The target is a heavy-metal-associated domain-containing protein from Eubacteriales.

Target sequence: MPKESAYFDVSNLTDKHDLKKIKKELDTFPGVNSVSVNPARHSVAVDFDSSGVSQTQLCSRLEKLGYQVTASRLEEHVM

Starting binder sequence: SREELIREAMRLRIEAYRVIKSKREEERLINGLARVAEKYNFPIEDKDFLRIHARTREAFRELLAEVSPEMIRDFIKVFRETIRRYQ

This is the structural model for those sequences.
């Protein structure tokens, strides 16, 4: 089962309130292993197992919460 | 040169992950990287930042491009220590 990291550029990330909200909401997916939110970099990074959640589901959740995802990419974990 | 340091860090990252066999061993590596970030006052929100970025090649390369050569040298030391410990 492949483990991956999704990286999202999120133009309207502003503060630590966004961090707490995003971590809480994305952690509800069973396939999410960890979430990094960096408001200063306008980025969200998610470690996930693709058997339990997809990049598309993660992106859709961010957009439903009101965040503007301007770019995204996937990277497979090393080894 | 800075480019050479980045290449060396990226090479050692791969080798460190080849010798790590467990989540506990990886956590020790991530703790080492986090101590370096703290030493140089490089802002991370928590260790999840380093854990996620160290696992992926291009994201880690981009991170190295943002930090000082001295910080890269200390990341290299952490990777070398990990390799020595678990090989």
């Amino acid at each position: 089962m492949p483990k991956e990291s999704a990286y999202f550029d999120v133009s309207n990330l502003t503060d630590k309130h966004d961090l707490k909200k995003i971590k809480k909401e994305l952690d509800t997916f069973p396939g999410v292993n960890s979430v990094s939110v960096n408001p200063a970099r306008h980025s969200v990074a998610v470690d996930f197992d693709s058997s339990g959640v997809s990049q598309t589901q993660l992106c859709s959740r961010l957009e439903k919460l009101g965040y503007q995802v301007t770019a995204s990419r996937l990277e497979e974990h090393v080894m | 040169s800075r480019e050479e340091l980045i290449r060396e860090a990226m090479r050692l990252r791969i080798e460190a992950y080849r010798v790590i066999k467990s989540k506990r061993e990886e956590e020790r590596l991530i703790n080492g990287l986090a101590r370096v970030a703290e030493k140089y006052n490089f802002p991370i929100e928590d260790k999840d930042f380093l854990r996620i970025h160290a696992r992926t090649r291009e994201a880690f390369r981009e991170l190295l491009a943002e930090v000082s050569p001295e910080m890269i040298r200390d990341f290299i030391k952490v990777f070398r220590e990990t390799i020595r410990r678990y090989q």

Everything below, structures and outcomes alike, is computed: a model's estimate of how well the two chains bind, not a measurement.

## Ala54 and Ala59 to glutamate

The first variant puts glutamate in place of Ala54 and of Ala59. Ala54, on the binder's third helix, has no steady contact with the target. Ala59, on the fourth, packs against the target's Tyr7, and its backbone hydrogen-bonds to the target's Glu75. Checked in silico, the pair looks like a severe downgrade from the starting design, which remains the incumbent. The model no longer settles on a docked arrangement, so there are no new contacts to read. A bulky acid at 59, close to Glu75, is a likely problem, but the two substitutions are not separated.

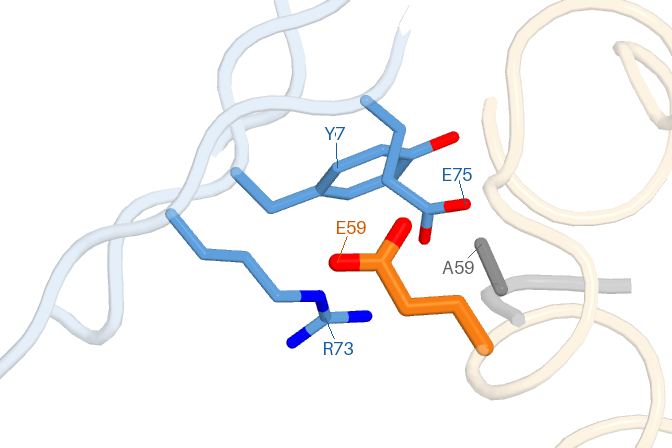
Glutamate in place of Ala59, laid onto the earlier design's pose, with the old side chain in gray, the new one in orange and the target's Tyr7, Arg73 and Glu75 in blue. Each close-up shows one of several predicted models, with close polar atoms joined by dashes; only those that persist from model to model count as bonds in the text.

## Arg55 to methionine

Here methionine stands in place of Arg55, on the third helix. The arginine forms a salt bridge with the target's Asp47, packs on its His77 and shares a backbone-to-backbone hydrogen bond with its Val78. Computationally, the binder carrying this substitution binds far less favorably than the incumbent, which stays as it was. No reliable docked position emerges. Methionine is similarly long but uncharged, so the probable cost is the lost partner for Asp47.

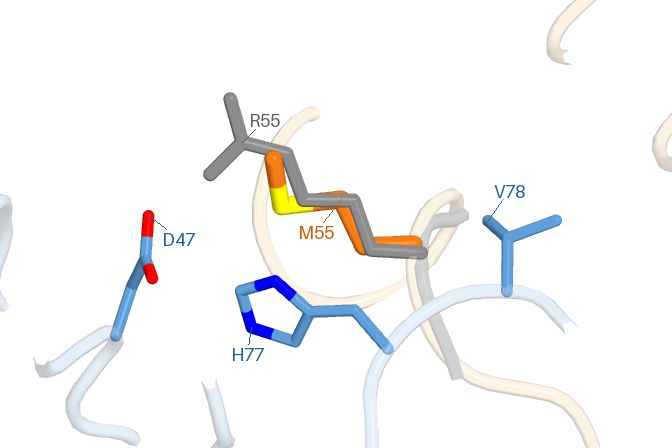
Methionine in place of Arg55, with the target's Asp47, His77 and Val78.

## His53 to phenylalanine

This variant has phenylalanine in place of His53, a third-helix residue that packs on the target's Tyr7. Following the substitution, the modelled complex shows badly impaired binding, and the incumbent is kept. The model again fails to place the binder with confidence. Both side chains are aromatic, so the loss of histidine's polarity may matter, but the recorded contacts do not explain so large a drop.

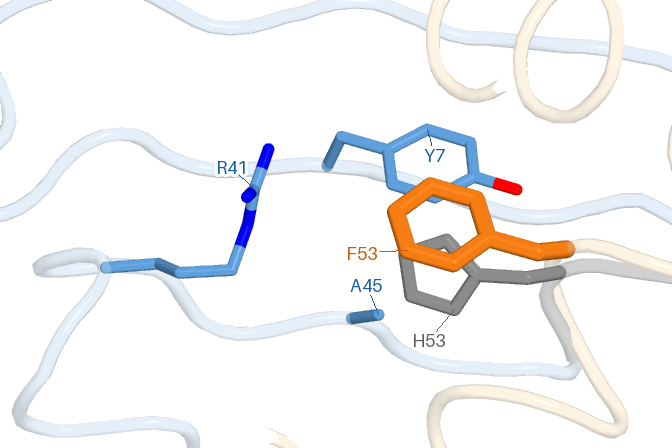
Phenylalanine in place of His53, with the target's Tyr7, Arg41 and Ala45.

## Ile52 to asparagine

Next comes asparagine in place of Ile52, also on the third helix. The isoleucine side chain lies against the target's Tyr7, Val35, Ser36, Ala45 and Asp47, while its backbone hydrogen-bonds to Tyr7. The predicted affinity of this variant, set against the incumbent's, comes out far behind, and the substitution is dropped. No dependable pose remains to inspect. Asparagine is polar and offers less greasy surface, which probably suits this packed site poorly.

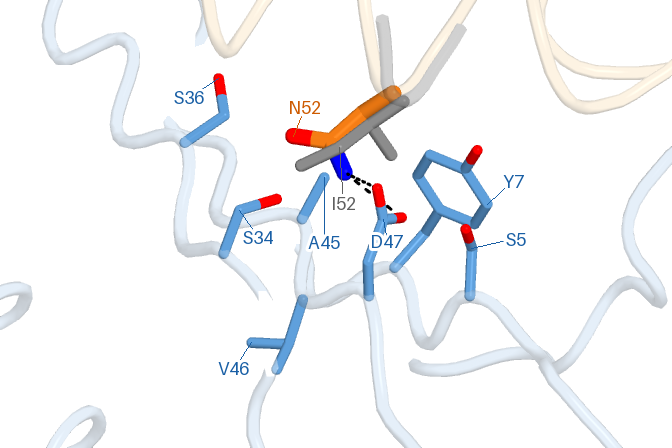
Asparagine in place of Ile52, with the target's Ser5, Tyr7, Ser34, Ser36, Ala45, Val46 and Asp47.

## Arg55 to histidine, Glu58 to asparagine

This variant returns to Arg55, now with histidine, and adds asparagine in place of Glu58. Arg55 has the contacts already described; Glu58, on the fourth helix, packs on the target's Glu75 and hydrogen-bonds to it through its backbone. With both substitutions, the binder is predicted to hold the target more firmly, and the variant becomes the incumbent. His55 hydrogen-bonds to the target's Asp47 and His77, still packs on His77 and keeps the backbone link to Val78. Asn58 keeps both of Glu58's contacts. Perhaps histidine preserves a polar link to Asp47 while asparagine removes a negative charge beside Glu75, though the gain belongs to the pair.

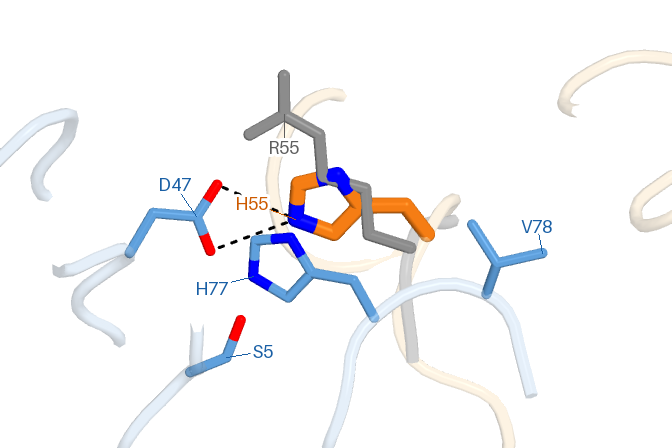
Histidine in place of Arg55, with the target's Ser5, Asp47, His77 and Val78.

## Ala54 to isoleucine

Isoleucine now replaces Ala54, the third-helix residue without a steady target contact. For this variant, we'd expect binding to be stronger than the incumbent's, and it takes over that role. Ile54 itself still makes no steady contact. Elsewhere, the binder's Tyr17 shifts its packing from the target's Val78 to Met79, and Thr56 gains a hydrogen bond to Glu75, while His55 loses its bond to His77. The contacts do not account for the gain; a larger nonpolar side chain may help the binder's own packing.

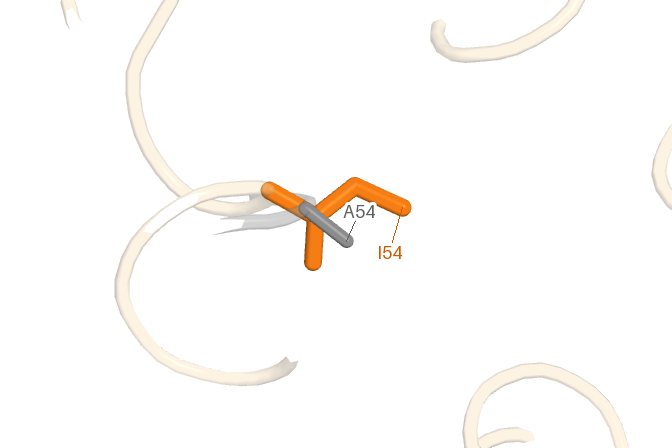
Isoleucine in place of Ala54, with no target residue close enough to be drawn.

## Met10 to glutamate, Val67 to methionine

Two residues away from the target change together: glutamate in place of Met10, on the first helix, and methionine in place of Val67, in a loop. Neither original residue has a steady target contact. Checked in silico, the pair looks like a binder upgrade, and both substitutions are carried forward. The new side chains do not touch the target steadily either. Ile14 on the binder now packs on the target's Val78, while Pro43 loses a backbone hydrogen bond to Asn38. These small shifts do not explain the result or show which substitution matters.

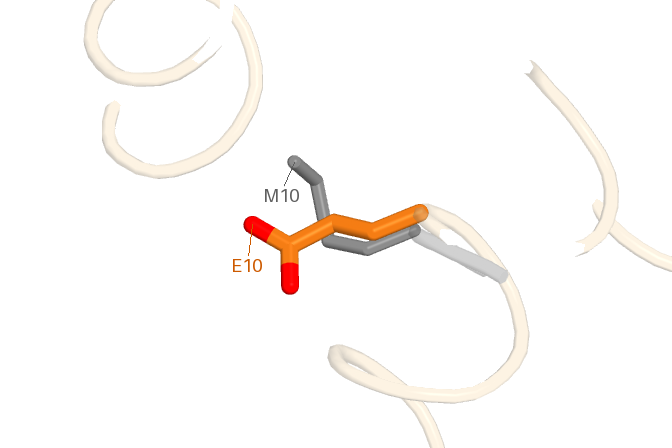
Glutamate in place of Met10, with no target residue close enough to be drawn.

## Ile52 to alanine, Glu66 to isoleucine

Alanine takes the place of Ile52, and isoleucine that of Glu66. In the incumbent, Ile52 packs across the target's Tyr7, Ser34, Val35, Ser36, Ala45, Val46 and Asp47; Glu66, on the fourth helix, forms a salt bridge with Arg41. Computationally, this binder binds far less favorably than the incumbent, which stands. Ala52 keeps only the backbone hydrogen bond to Tyr7, and Ile66 has just a marginal contact with Arg41. The likely costs are lost nonpolar bulk and a lost charge pair, in proportions the variant cannot reveal.

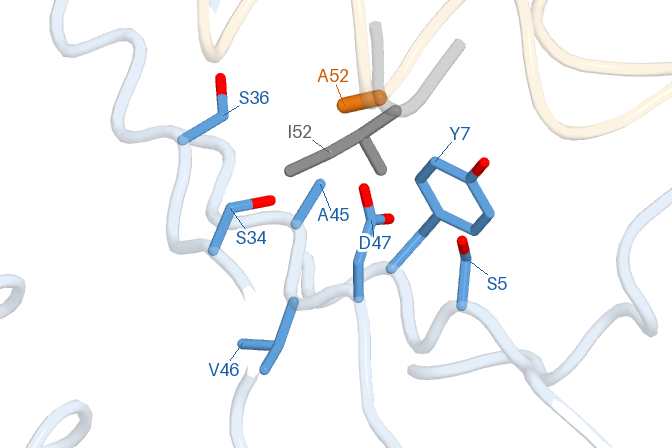
Alanine in place of Ile52, with the target's Ser5, Tyr7, Ser34, Ser36, Ala45, Val46 and Asp47.

## Arg13 to alanine, Asp46 to glutamate

This variant carries alanine in place of Arg13 and glutamate in place of Asp46. Arg13, on the first helix, packs on the target's Val78; Asp46, in a loop, forms a salt bridge with Lys23. Following the two substitutions, the predicted complex shows severely impaired binding, and neither is kept. Glu46 retains the salt bridge and adds a hydrogen bond to the backbone of the target's Val37. Ala13 leaves only a slight contact with Met79, and Ile14 loses Val78. The shortened side chain at 13 is the more visible loss, but the blame remains shared.

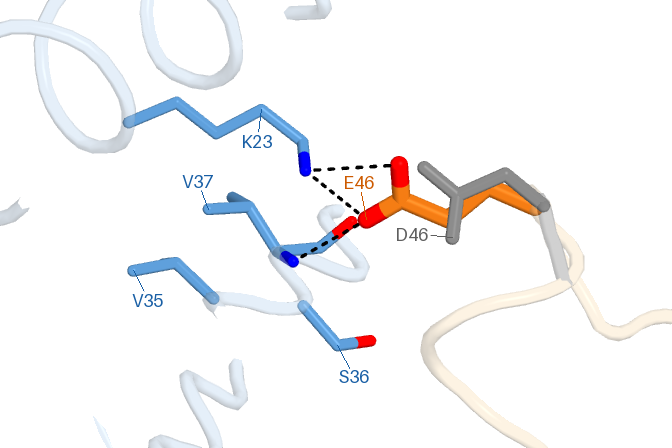
Glutamate in place of Asp46, with the target's Lys23, Val35, Ser36 and Val37.

## Asp46 to proline, Ala59 to isoleucine

Now proline replaces Asp46, the loop partner of the target's Lys23, and isoleucine replaces Ala59, which sits against Tyr7 and hydrogen-bonds through its backbone to Glu75. The predicted affinity of this variant comes out far behind the incumbent's, so the incumbent is retained. The model finds no trustworthy docked arrangement. Proline cannot supply the charge that pairs with Lys23, and isoleucine adds bulk at 59; either could contribute.

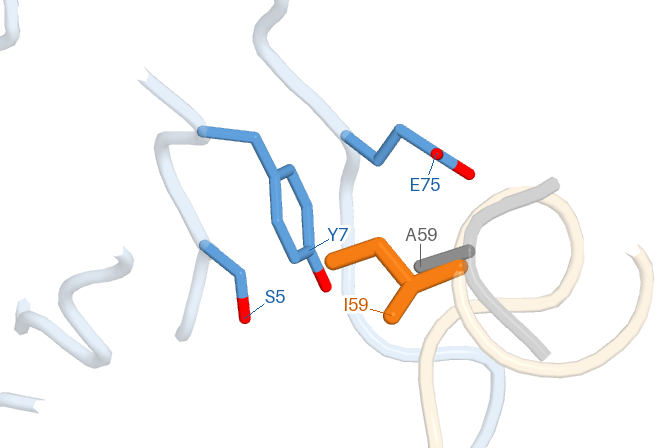
Isoleucine in place of Ala59, laid onto the earlier design's pose, with the target's Ser5, Tyr7 and Glu75.

## Ile52 to histidine

Histidine is placed at Ile52, whose nonpolar side chain spans the target's strands from Tyr7 to Asp47. With this substitution, the binder is predicted to hold the target much less firmly, and the incumbent is unchanged. His52 keeps the backbone bond to Tyr7 and gains hydrogen bonds to Ser34 and Ser36, but no longer packs on Tyr7 or Val46. Arg13 and Ile14 also lose Val78, and Asp48 loses its salt bridge with Lys23. The new polar bonds apparently do not repay the lost nonpolar fit.

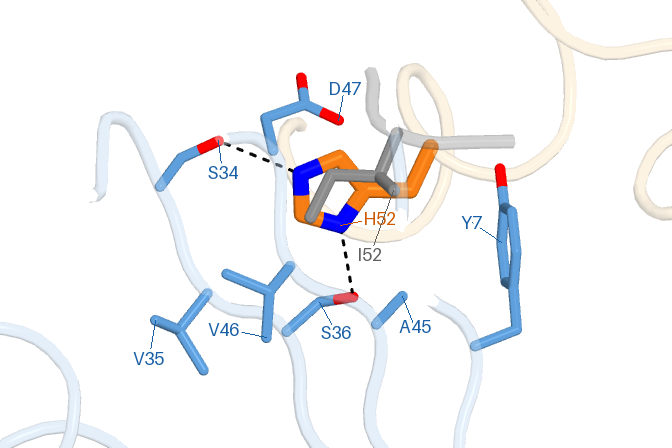
Histidine in place of Ile52, with the target's Tyr7, Ser34, Val35, Ser36, Ala45, Val46 and Asp47.

## Tyr17 to leucine, Phe49 to tyrosine

Leucine replaces Tyr17, a first-helix residue packed on the target's Met79, while tyrosine replaces Phe49, a third-helix residue packed on Arg41. For this variant, we'd expect binding to be far weaker than the incumbent's, and it is set aside. Tyr49 keeps its packing and adds a hydrogen bond to Arg41. Leu17, however, has no steady target contact, Arg13 and Ile14 lose Val78, and His55 loses its bond to Asp47. Losing the large aromatic at 17 may loosen this edge, though the pair is not separated.

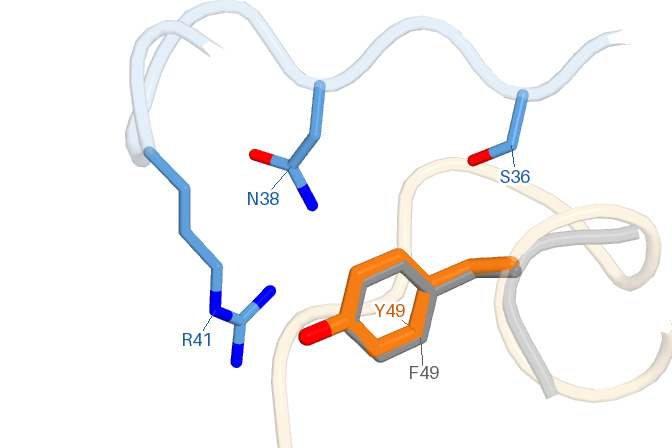
Tyrosine in place of Phe49, with the target's Ser36, Asn38 and Arg41.

## Arg13 and Phe49 to tryptophan

Tryptophan is introduced twice, in place of Arg13, which packs on the target's Val78, and of Phe49, which packs on Arg41. Checked in silico, the pair looks like a clear binder downgrade, and the incumbent holds. Trp13 still packs on Val78, and Trp49 spreads over Ser36, Asn38 and Arg41. The neighboring Asp48 loses its salt bridge with Lys23. Extra aromatic bulk may disturb the surroundings more than its added contact helps.

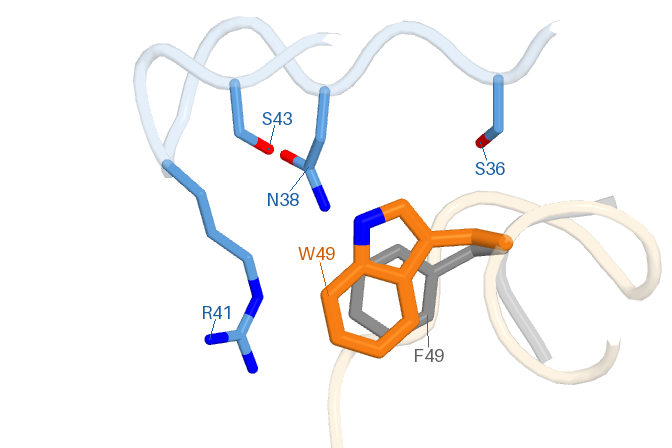
Tryptophan in place of Phe49, with the target's Ser36, Asn38, Arg41 and Ser43.

## Asp48 to serine

Serine stands in place of Asp48, a third-helix residue that forms a salt bridge with the target's Lys23 and packs on Ser36. Computationally, the binder carrying it binds comparably to the incumbent; with no clear gain, the substitution is not carried forward. Ser48 still packs on Ser36 and hydrogen-bonds to Ser34, while Ile14 loses its contact with Val78. The new polar bond may offset the missing charge pair.

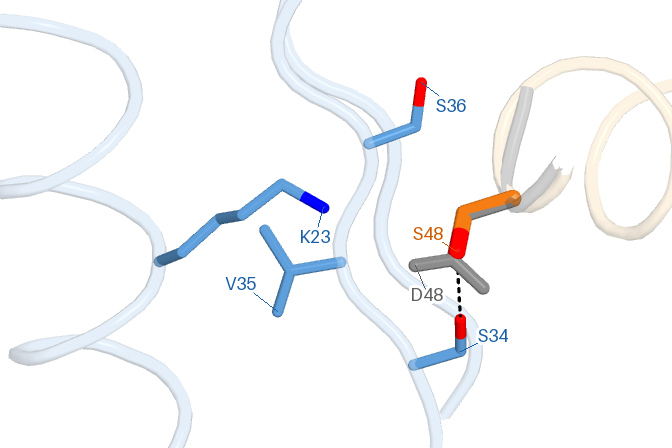
Serine in place of Asp48, with the target's Lys23, Ser34, Val35 and Ser36.

## Ile14 to arginine

Arginine replaces Ile14, which packs on the target's Val78 from the first helix. Following this substitution, the modelled complex shows essentially unchanged binding, and isoleucine is kept. Arg14 has no steady target contact. The Val78 contact from this position therefore seems to contribute little, perhaps because a charged side chain can turn toward solvent.

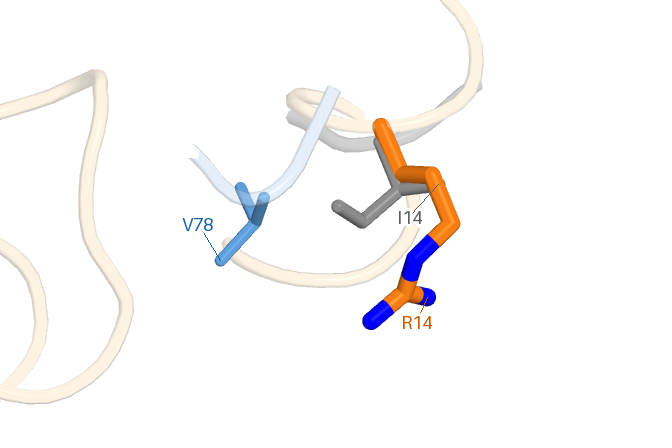
Arginine in place of Ile14, with the target's Val78.

## Ile14 to leucine, Phe49 to tyrosine

Leucine takes the place of Ile14, beside the target's Val78, and tyrosine that of Phe49, beside Arg41. The predicted affinity of this variant comes out plainly behind the incumbent's, and neither substitution is adopted. Leu14 still packs on Val78. Tyr49 packs on Asn38 and Arg41 and hydrogen-bonds to Arg41, and Pro43 gains a backbone bond to Arg41. Since contacts are kept or added, they do not explain the decline.

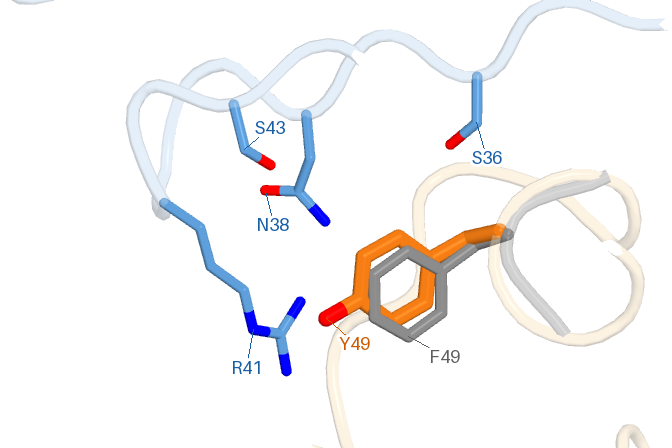
Tyrosine in place of Phe49, with the target's Ser36, Asn38, Arg41 and Ser43.

## The overall best

The best design carries glutamate at 10, isoleucine at 54, histidine at 55, asparagine at 58 and methionine at 67. It is predicted to bind far better than the starting design, with a confidently modelled interface.

Final binder sequence: SREELIREAERLRIEAYRVIKSKREEERLINGLARVAEKYNFPIEDKDFLRIHIHTRNAFRELLAEMSPEMIRDFIKVFRETIRRYQ

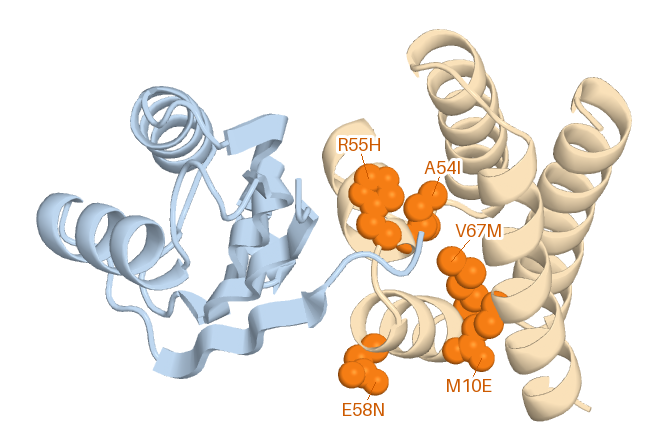
The whole final complex, with the target in pale blue, the binder in pale orange and the side chains that differ from the start as orange spheres.

## What this target wants from a binder

The predictions favor a third helix laid over the target's strands, with a bulky nonpolar residue at its center. Ile52 fills that role: asparagine and histidine each fare far worse alone, as does alanine alongside a change at 66. Position 55 favors a side chain that can make a polar link to Asp47; histidine serves in a winning pair, whereas methionine fails. His53 is best left alone, since even another aromatic is heavily penalized.

Near Tyr7 and Glu75, position 59 appears to want a small residue: both larger replacements fail, though always in company. At 58, asparagine is favored over glutamate only as part of a pair.

Around the edges, the predictions favor keeping Phe49, Tyr17, Arg13 and an acid at 46 facing Lys23, but every test of these came in combination. Added contacts at 49 never brought a gain. Positions 48 and 14 look tolerant, accepting serine and arginine respectively at no clear cost. Finally, residues that never touch the target deserve attention: isoleucine at 54 helps on its own, and the changes at 10 and 67 help together. Above all, the predictions advise against trading the nonpolar center for extra hydrogen bonds, or judging a substitution by its new contacts alone.